Researcher: The target is thiamine phosphate synthase from Nocardioidaceae: MTARLLVVVPRGGTRRLVSGPGFDVVREEDLTKCHSAREVAAVRGAPFVTISPVAPTISKPGYGPALGVDGVRAAVEAAGPMPVFALGGVTPANARSFLDVGAYGVAVMGPVLRSVDPMDVVASYLAVLS

The starting design is an 81-residue minibinder: MSQKERFREIERKYGDNEDKFLAAFKEFLIELVREGKMSLPLAAKLFLRLVYFFDEGDEDRESVIEEIAEALEAAEKEANQ

Predicted complex (target, then binder):
């Protein structure tokens, strides 16, 4: 596990992205997605998990309440040494708050894939993940 | 040899194979970051600039290569101040 930024490609995505300096491209179907610390605690044998949604998002109505920093902290505690990535509503402005409570990194999908300039978006996340 | 010149050598050596070119450029950028000569955000941005060129297929190759080369030159000058 090396990159602090995951760029998630949804099923049926048309843009080819490749992993680069500081970020790994991963397919959504390959993620072990968790929505609570209880689910994290039940995971066996995964190289990492995501915990979602961590902040409010408009793009998925009914996506359950945002877990917040406290939910991420609980997920990290449940994970022990297993890396946890914060997913769902992560912005450059809030990303560090999840790292501060022990998330290994963050995962983003919509902001990169919807952007006219994904290079700037990726760079903005990397700038805050030092 | 300057960062711009090193990039031009990578392009000359690997430029006919997208995958090899991208792999060599990635390693070059990571090395620059490791040596403290380039920020990680800029390295990612330049890498994705080349990826976008190959993915979209509607840009003049020489123009894109020069754009990246100029960005490397500018970054090297800033790092040397």

How does it sit?

Modeller: Every structure here, and every gain, loss or unchanged result, is computed rather than measured. The binder's helices 2 and 3 cradle a target loop, with Lys26, Leu29, Ile30, Leu40, Ala43 and Phe47 surrounding the target's Pro21. Binder Ala44 and Leu48 meet target Phe23, and helix 3 also lies along the target helix bearing Met119. Salt bridges join binder Glu18 to target Arg16, and binder Lys45 to target Asp120.

Researcher: With that as the baseline, what does P41I/F47A do?

Modeller: It is predicted to weaken binding greatly. In helix 3, Pro41 rests on target Ala123, Leu126 and Ala127, while Phe47 covers the target loop from Val18 to Pro21. The variant has no reliable pose. Removing the ring probably sacrifices buried surface, but either mutation could be responsible.

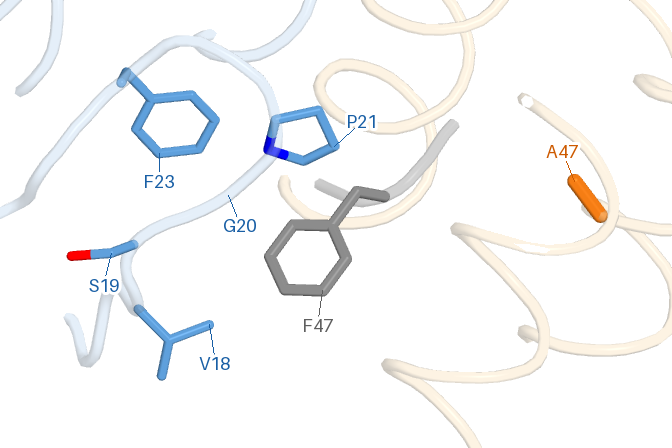
F47A laid onto the baseline pose near target Val18 to Pro21, with the old side chain gray, the new orange and target residues blue. Here and below, any dashes link polar atoms that lie close in one sampled model; the text goes by what most predictions agree on, which may be fewer bonds.

Researcher: What about I30E/D55E?

Modeller: That design is more likely to bind, by the model, and becomes the baseline. Glu30 in helix 2 keeps isoleucine's contact with target Pro21. In helix 3, Asp55 lies against target Arg16, whereas the longer Glu55 reaches Arg15. Binder Lys26 loses its hydrogen bond to the target's Ser19 backbone. A longer acid may suit these arginines, though neither mutation is tested alone.

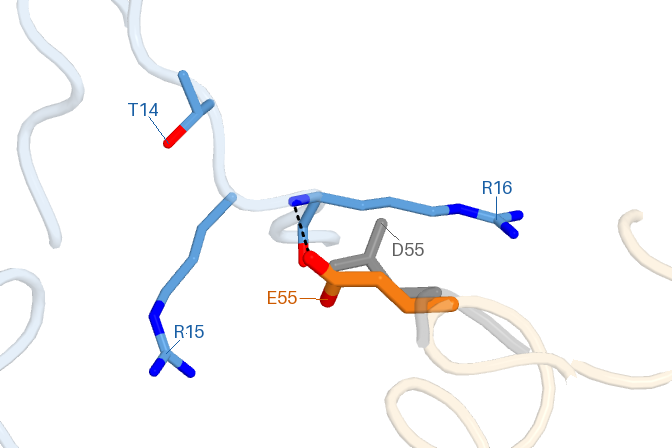
D55E beside target Thr14, Arg15 and Arg16.

Researcher: And K26R/A43F/F47L?

Modeller: Binding is predicted to weaken sharply. All three original residues touch target Pro21, and Phe47 in this baseline also reaches target Phe23. Enlarging two side chains while removing that ring may spoil the fit around the loop, but no dependable pose emerges to show it.

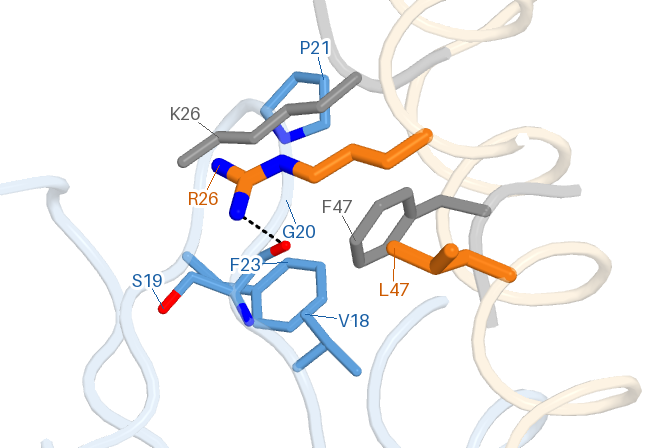
F47L and K26R around target Val18 to Pro21 and Phe23.

Researcher: How does A43I/F47L fare?

Modeller: By the model, it is far less likely to bind, and its placement is uncertain. Branched isoleucine may crowd target Pro21 where alanine fits, and leucine lacks phenylalanine's flat face. The loss occurs with binder Lys26 intact, but these two mutations remain entangled.

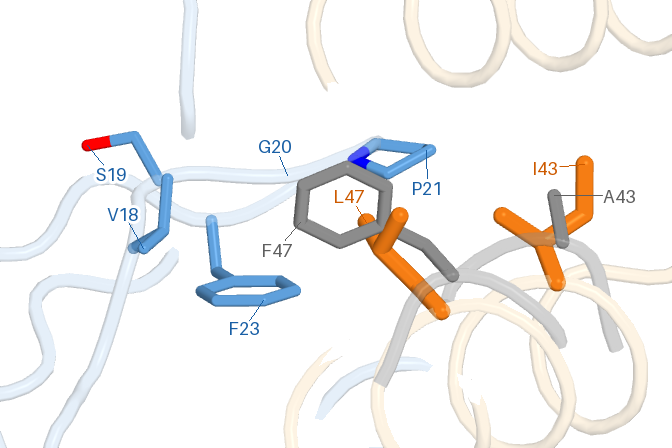
F47L and A43I laid onto the baseline pose, near target Val18 to Pro21.

Researcher: What happens with F47Y/E55I?

Modeller: The prediction is much weaker binding, with no settled pose. Tyrosine adds a hydroxyl that could be costly to bury against the target loop, while isoleucine removes the negative charge beside target Arg15. Either might matter.

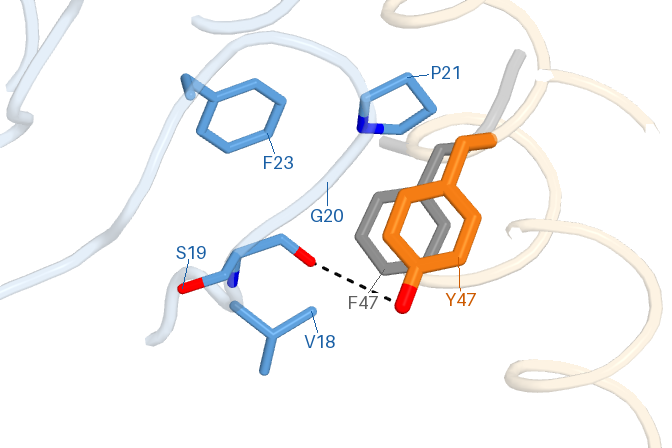
F47Y with target Val18 to Pro21 and Phe23.

Researcher: And the trial with L22D/P41I/K45H?

Modeller: The model makes it far less likely to bind and cannot place it reliably. Leu22 in helix 2 has no lasting target contact, but Pro41 and Lys45 both lie against the target helix. Histidine, shorter and mostly uncharged, would probably forfeit lysine's salt bridge to target Asp120.

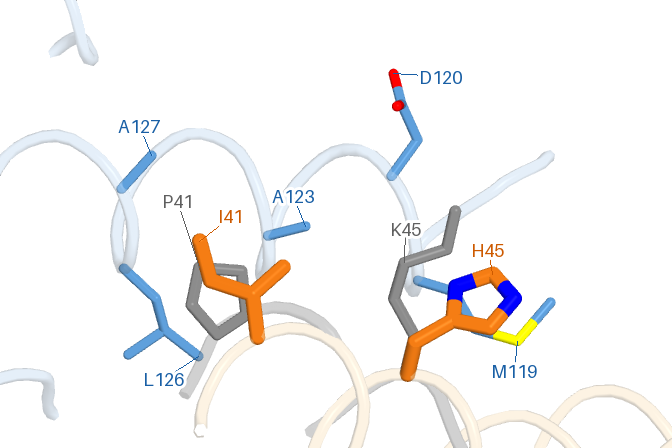
P41I and K45H beside target Met119, Asp120, Ala123, Leu126 and Ala127.

Researcher: What does A44I/K45Y/F54M give?

Modeller: A large predicted weakening of binding. Of these helix 3 residues, Ala44 nestles against target Phe23, Lys45 pairs with target Asp120, and Phe54 has no consistent partner. Crowding and lost charge pairing are plausible causes, though there is no trustworthy pose to check.

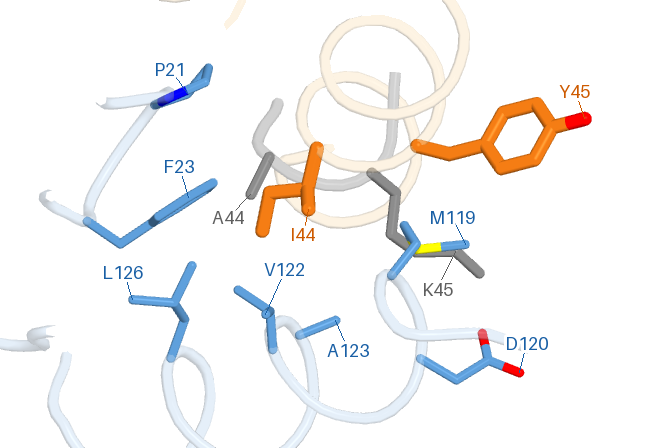
A44I and K45Y near target Phe23, Met119 and Asp120.

Researcher: How about F47H/E55L?

Modeller: It is less likely to bind, by the model. The smaller, more polar His47 keeps target Gly20 and Pro21 but gives up Val18, Ser19 and Phe23. Leu55 meets target Arg16 and Leu17 instead of Arg15. Reduced loop coverage, the missing acid, or both could account for it.

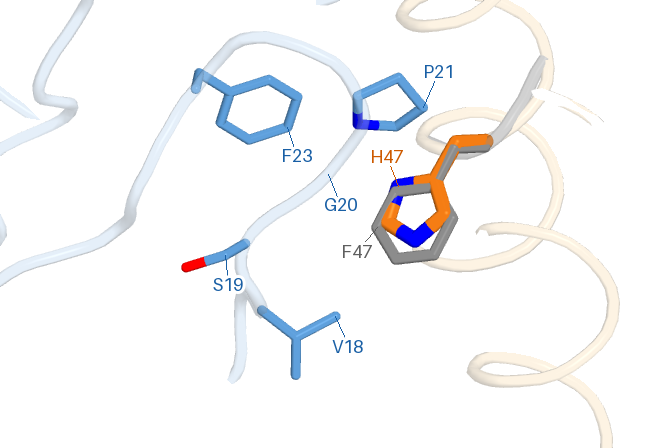
F47H beside target Val18 to Pro21 and Phe23.

Researcher: What comes of D19N/P41V?

Modeller: This pair is predicted to weaken binding greatly. Position 19 in helix 2 grazes target Arg16 either way, and Val41 keeps proline's partners. However, binder Leu40 loses target Leu126, and binder Lys45 loses target Met119. Proline's rigid ring may help set how the start of helix 3 lies, although its effect is not isolated.

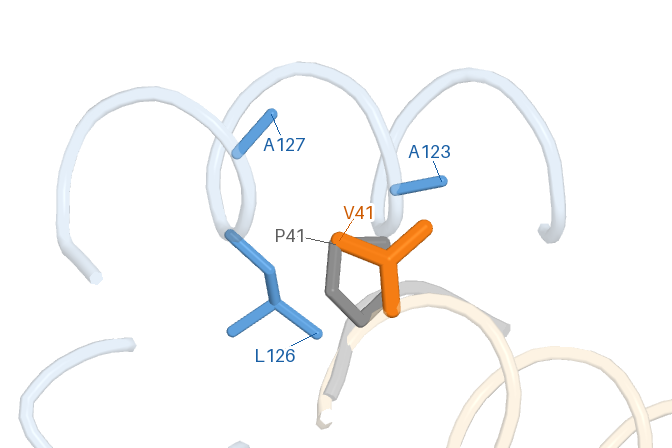
P41V against target Ala123, Leu126 and Ala127.

Researcher: And V51S/Y52F?

Modeller: These mutations are predicted to strengthen binding, and both join the baseline. In helix 3, Ser51 only brushes target Val18, as valine does. Phe52 keeps tyrosine's contacts with target Pro118 and Met119 and adds Leu17. Dropping the hydroxyl may suit that nonpolar patch, but the serine could contribute too.

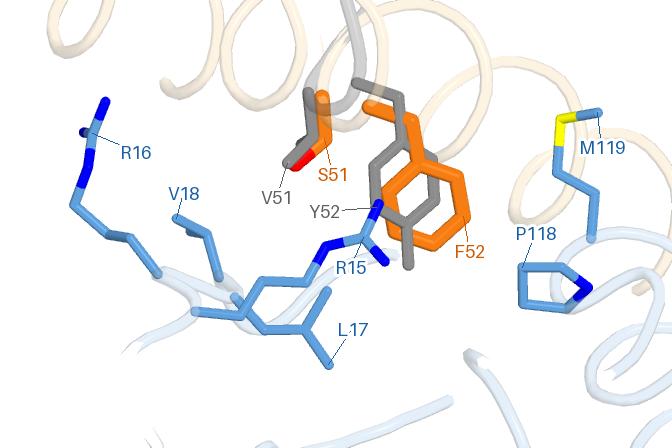
Y52F and V51S near target Leu17, Val18, Pro118 and Met119.

Researcher: What about D19L/A44F?

Modeller: Binding becomes far less likely, by the model, and no convincing pose remains. Binder Asp19 makes no regular contact here, whereas Ala44 sits against target Phe23. As with A44I, I suspect too much bulk in a tight space, though both trials include other mutations.

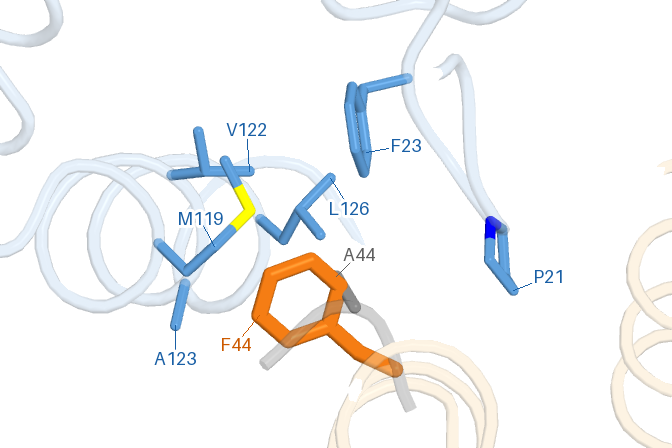
A44F among target Pro21, Phe23, Val122 and Leu126.

Researcher: How does E30M/E55L/E56Y compare?

Modeller: It is predicted to weaken binding. Met30 retains the contact with target Pro21. Leu55 still hydrogen-bonds to target Arg16 through the backbone but loses glutamate's contact with Arg15, which Tyr56 now skims. Removing three acids may reduce attraction to this arginine-bearing loop.

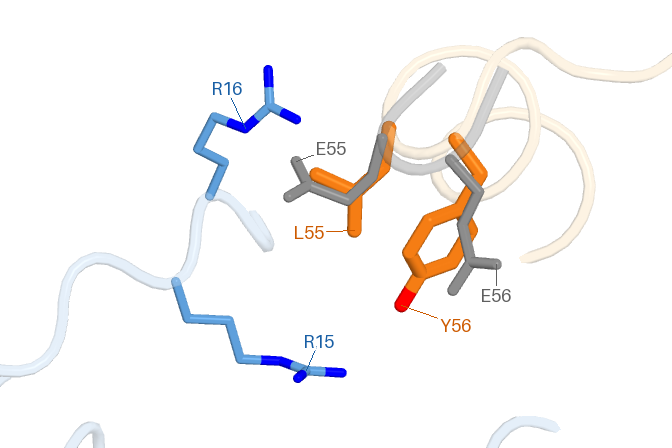
E55L and E56Y beside target Arg15 and Arg16.

Researcher: And E18P/D19F/E30I?

Modeller: That variant is much less likely to bind, by the model. The contacts do not explain why: binder positions 18 and 19 have no persistent partner in the baseline or the variant, and Ile30 still meets target Pro21. Proline might disturb helix 2, or the nonpolar replacements might be poorly suited to exposed positions.

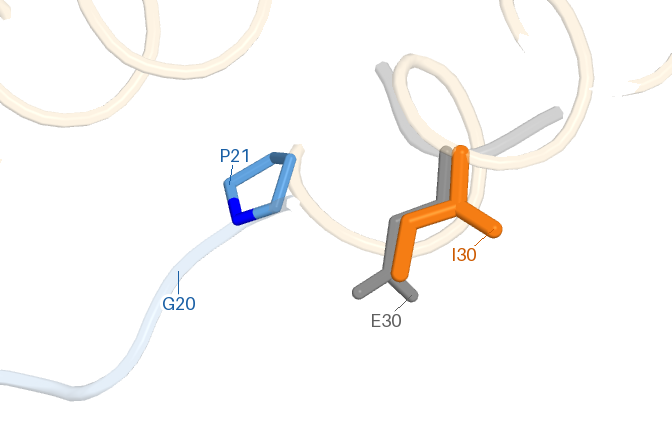
E30I next to target Gly20 and Pro21.

Researcher: What does D19E/K20R/G57K do?

Modeller: Predicted binding strengthens, making this the baseline. Positions 19 and 20 in helix 2 and position 57 in a loop lack stable target contacts before and after, so the interface offers no direct explanation. An effect on the binder's own fold or charge is possible; glutamate, for instance, generally favors helices more than aspartate.

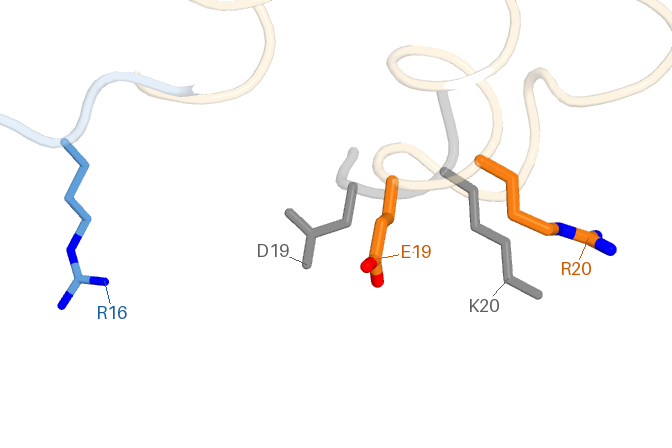
D19E and K20R shown with target Arg16.

Researcher: What about F47H/F54L?

Modeller: The model finds it less likely to bind. His47 again covers only target Gly20 and Pro21, while position 54 stays off the interface. Binder Leu22 picks up target Val18, apparently without compensating. The cost could come from reduced loop coverage or from altered packing within the binder.

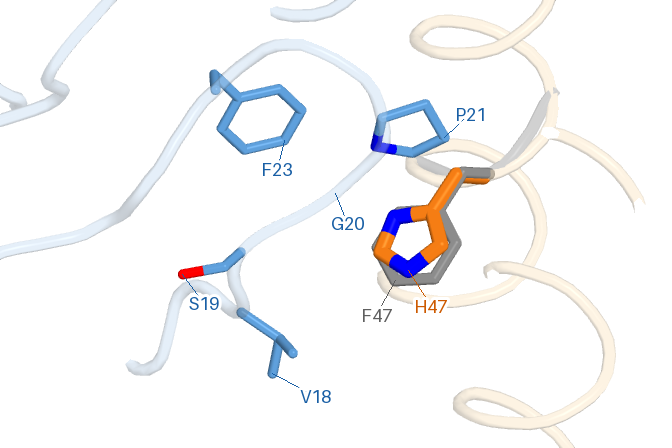
F47H with target Val18 to Pro21 and Phe23.

Researcher: And F47H/S63A?

Modeller: It is about as likely to bind as the baseline, by the model, so the baseline stays. His47 shows the same narrowed contact, position 63 in helix 4 engages no target residue either way, and binder Glu55 gains contact with target Arg15. Either something offsets histidine's cost here, or the accompanying mutations explain much of the earlier losses with it.

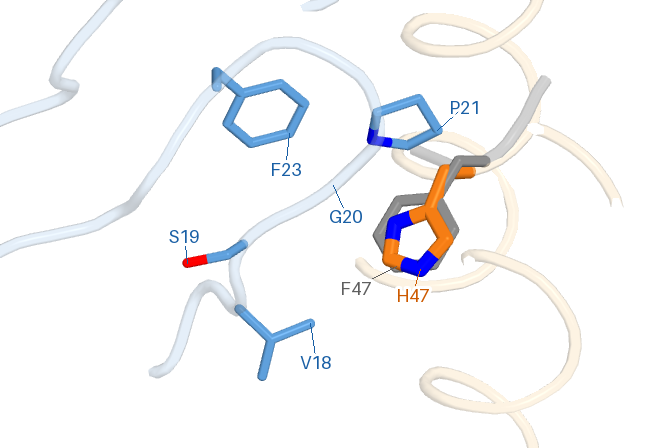
F47H near target Val18 to Pro21 and Phe23.

Researcher: Which design comes out best overall?

Modeller: The one carrying D19E/K20R/I30E/V51S/Y52F/D55E/G57K. By the model, it is far more likely to bind than the starting design, and its interface is confidently predicted. Its sequence is: MSQKERFREIERKYGDNEERFLAAFKEFLEELVREGKMSLPLAAKLFLRLSFFFEEKDEDRESVIEEIAEALEAAEKEANQ

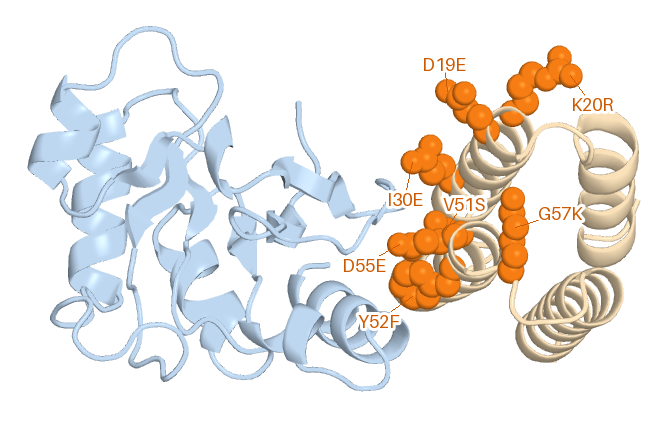
The final complex, with the target pale blue, the binder pale orange and side chains that differ from the start as orange spheres.

Researcher: So what does this target want from a binder?

Modeller: The predictions favor a close cradle around target Pro21, built from binder Lys26, Leu29, Glu30, Leu40, Ala43 and Phe47. Phenylalanine at 47 spans the loop, while histidine covers less and is tolerated in only one combination. Small side chains at binder positions 43 and 44 appear to leave room for target Pro21 and Phe23.

Along the target helix, they favor binder Pro41, a positive Lys45 opposite target Asp120, and nonpolar Leu48 and Phe52 around target Met119. Glutamate at binder position 55 seems to suit the target's Arg15 and Arg16.

They argue against bulk at 43 or 44, replacing Pro41 or Lys45, alanine, leucine or tyrosine at 47, and nonpolar residues at 55. Every trial combines mutations, so each of these single-position preferences remains an inference.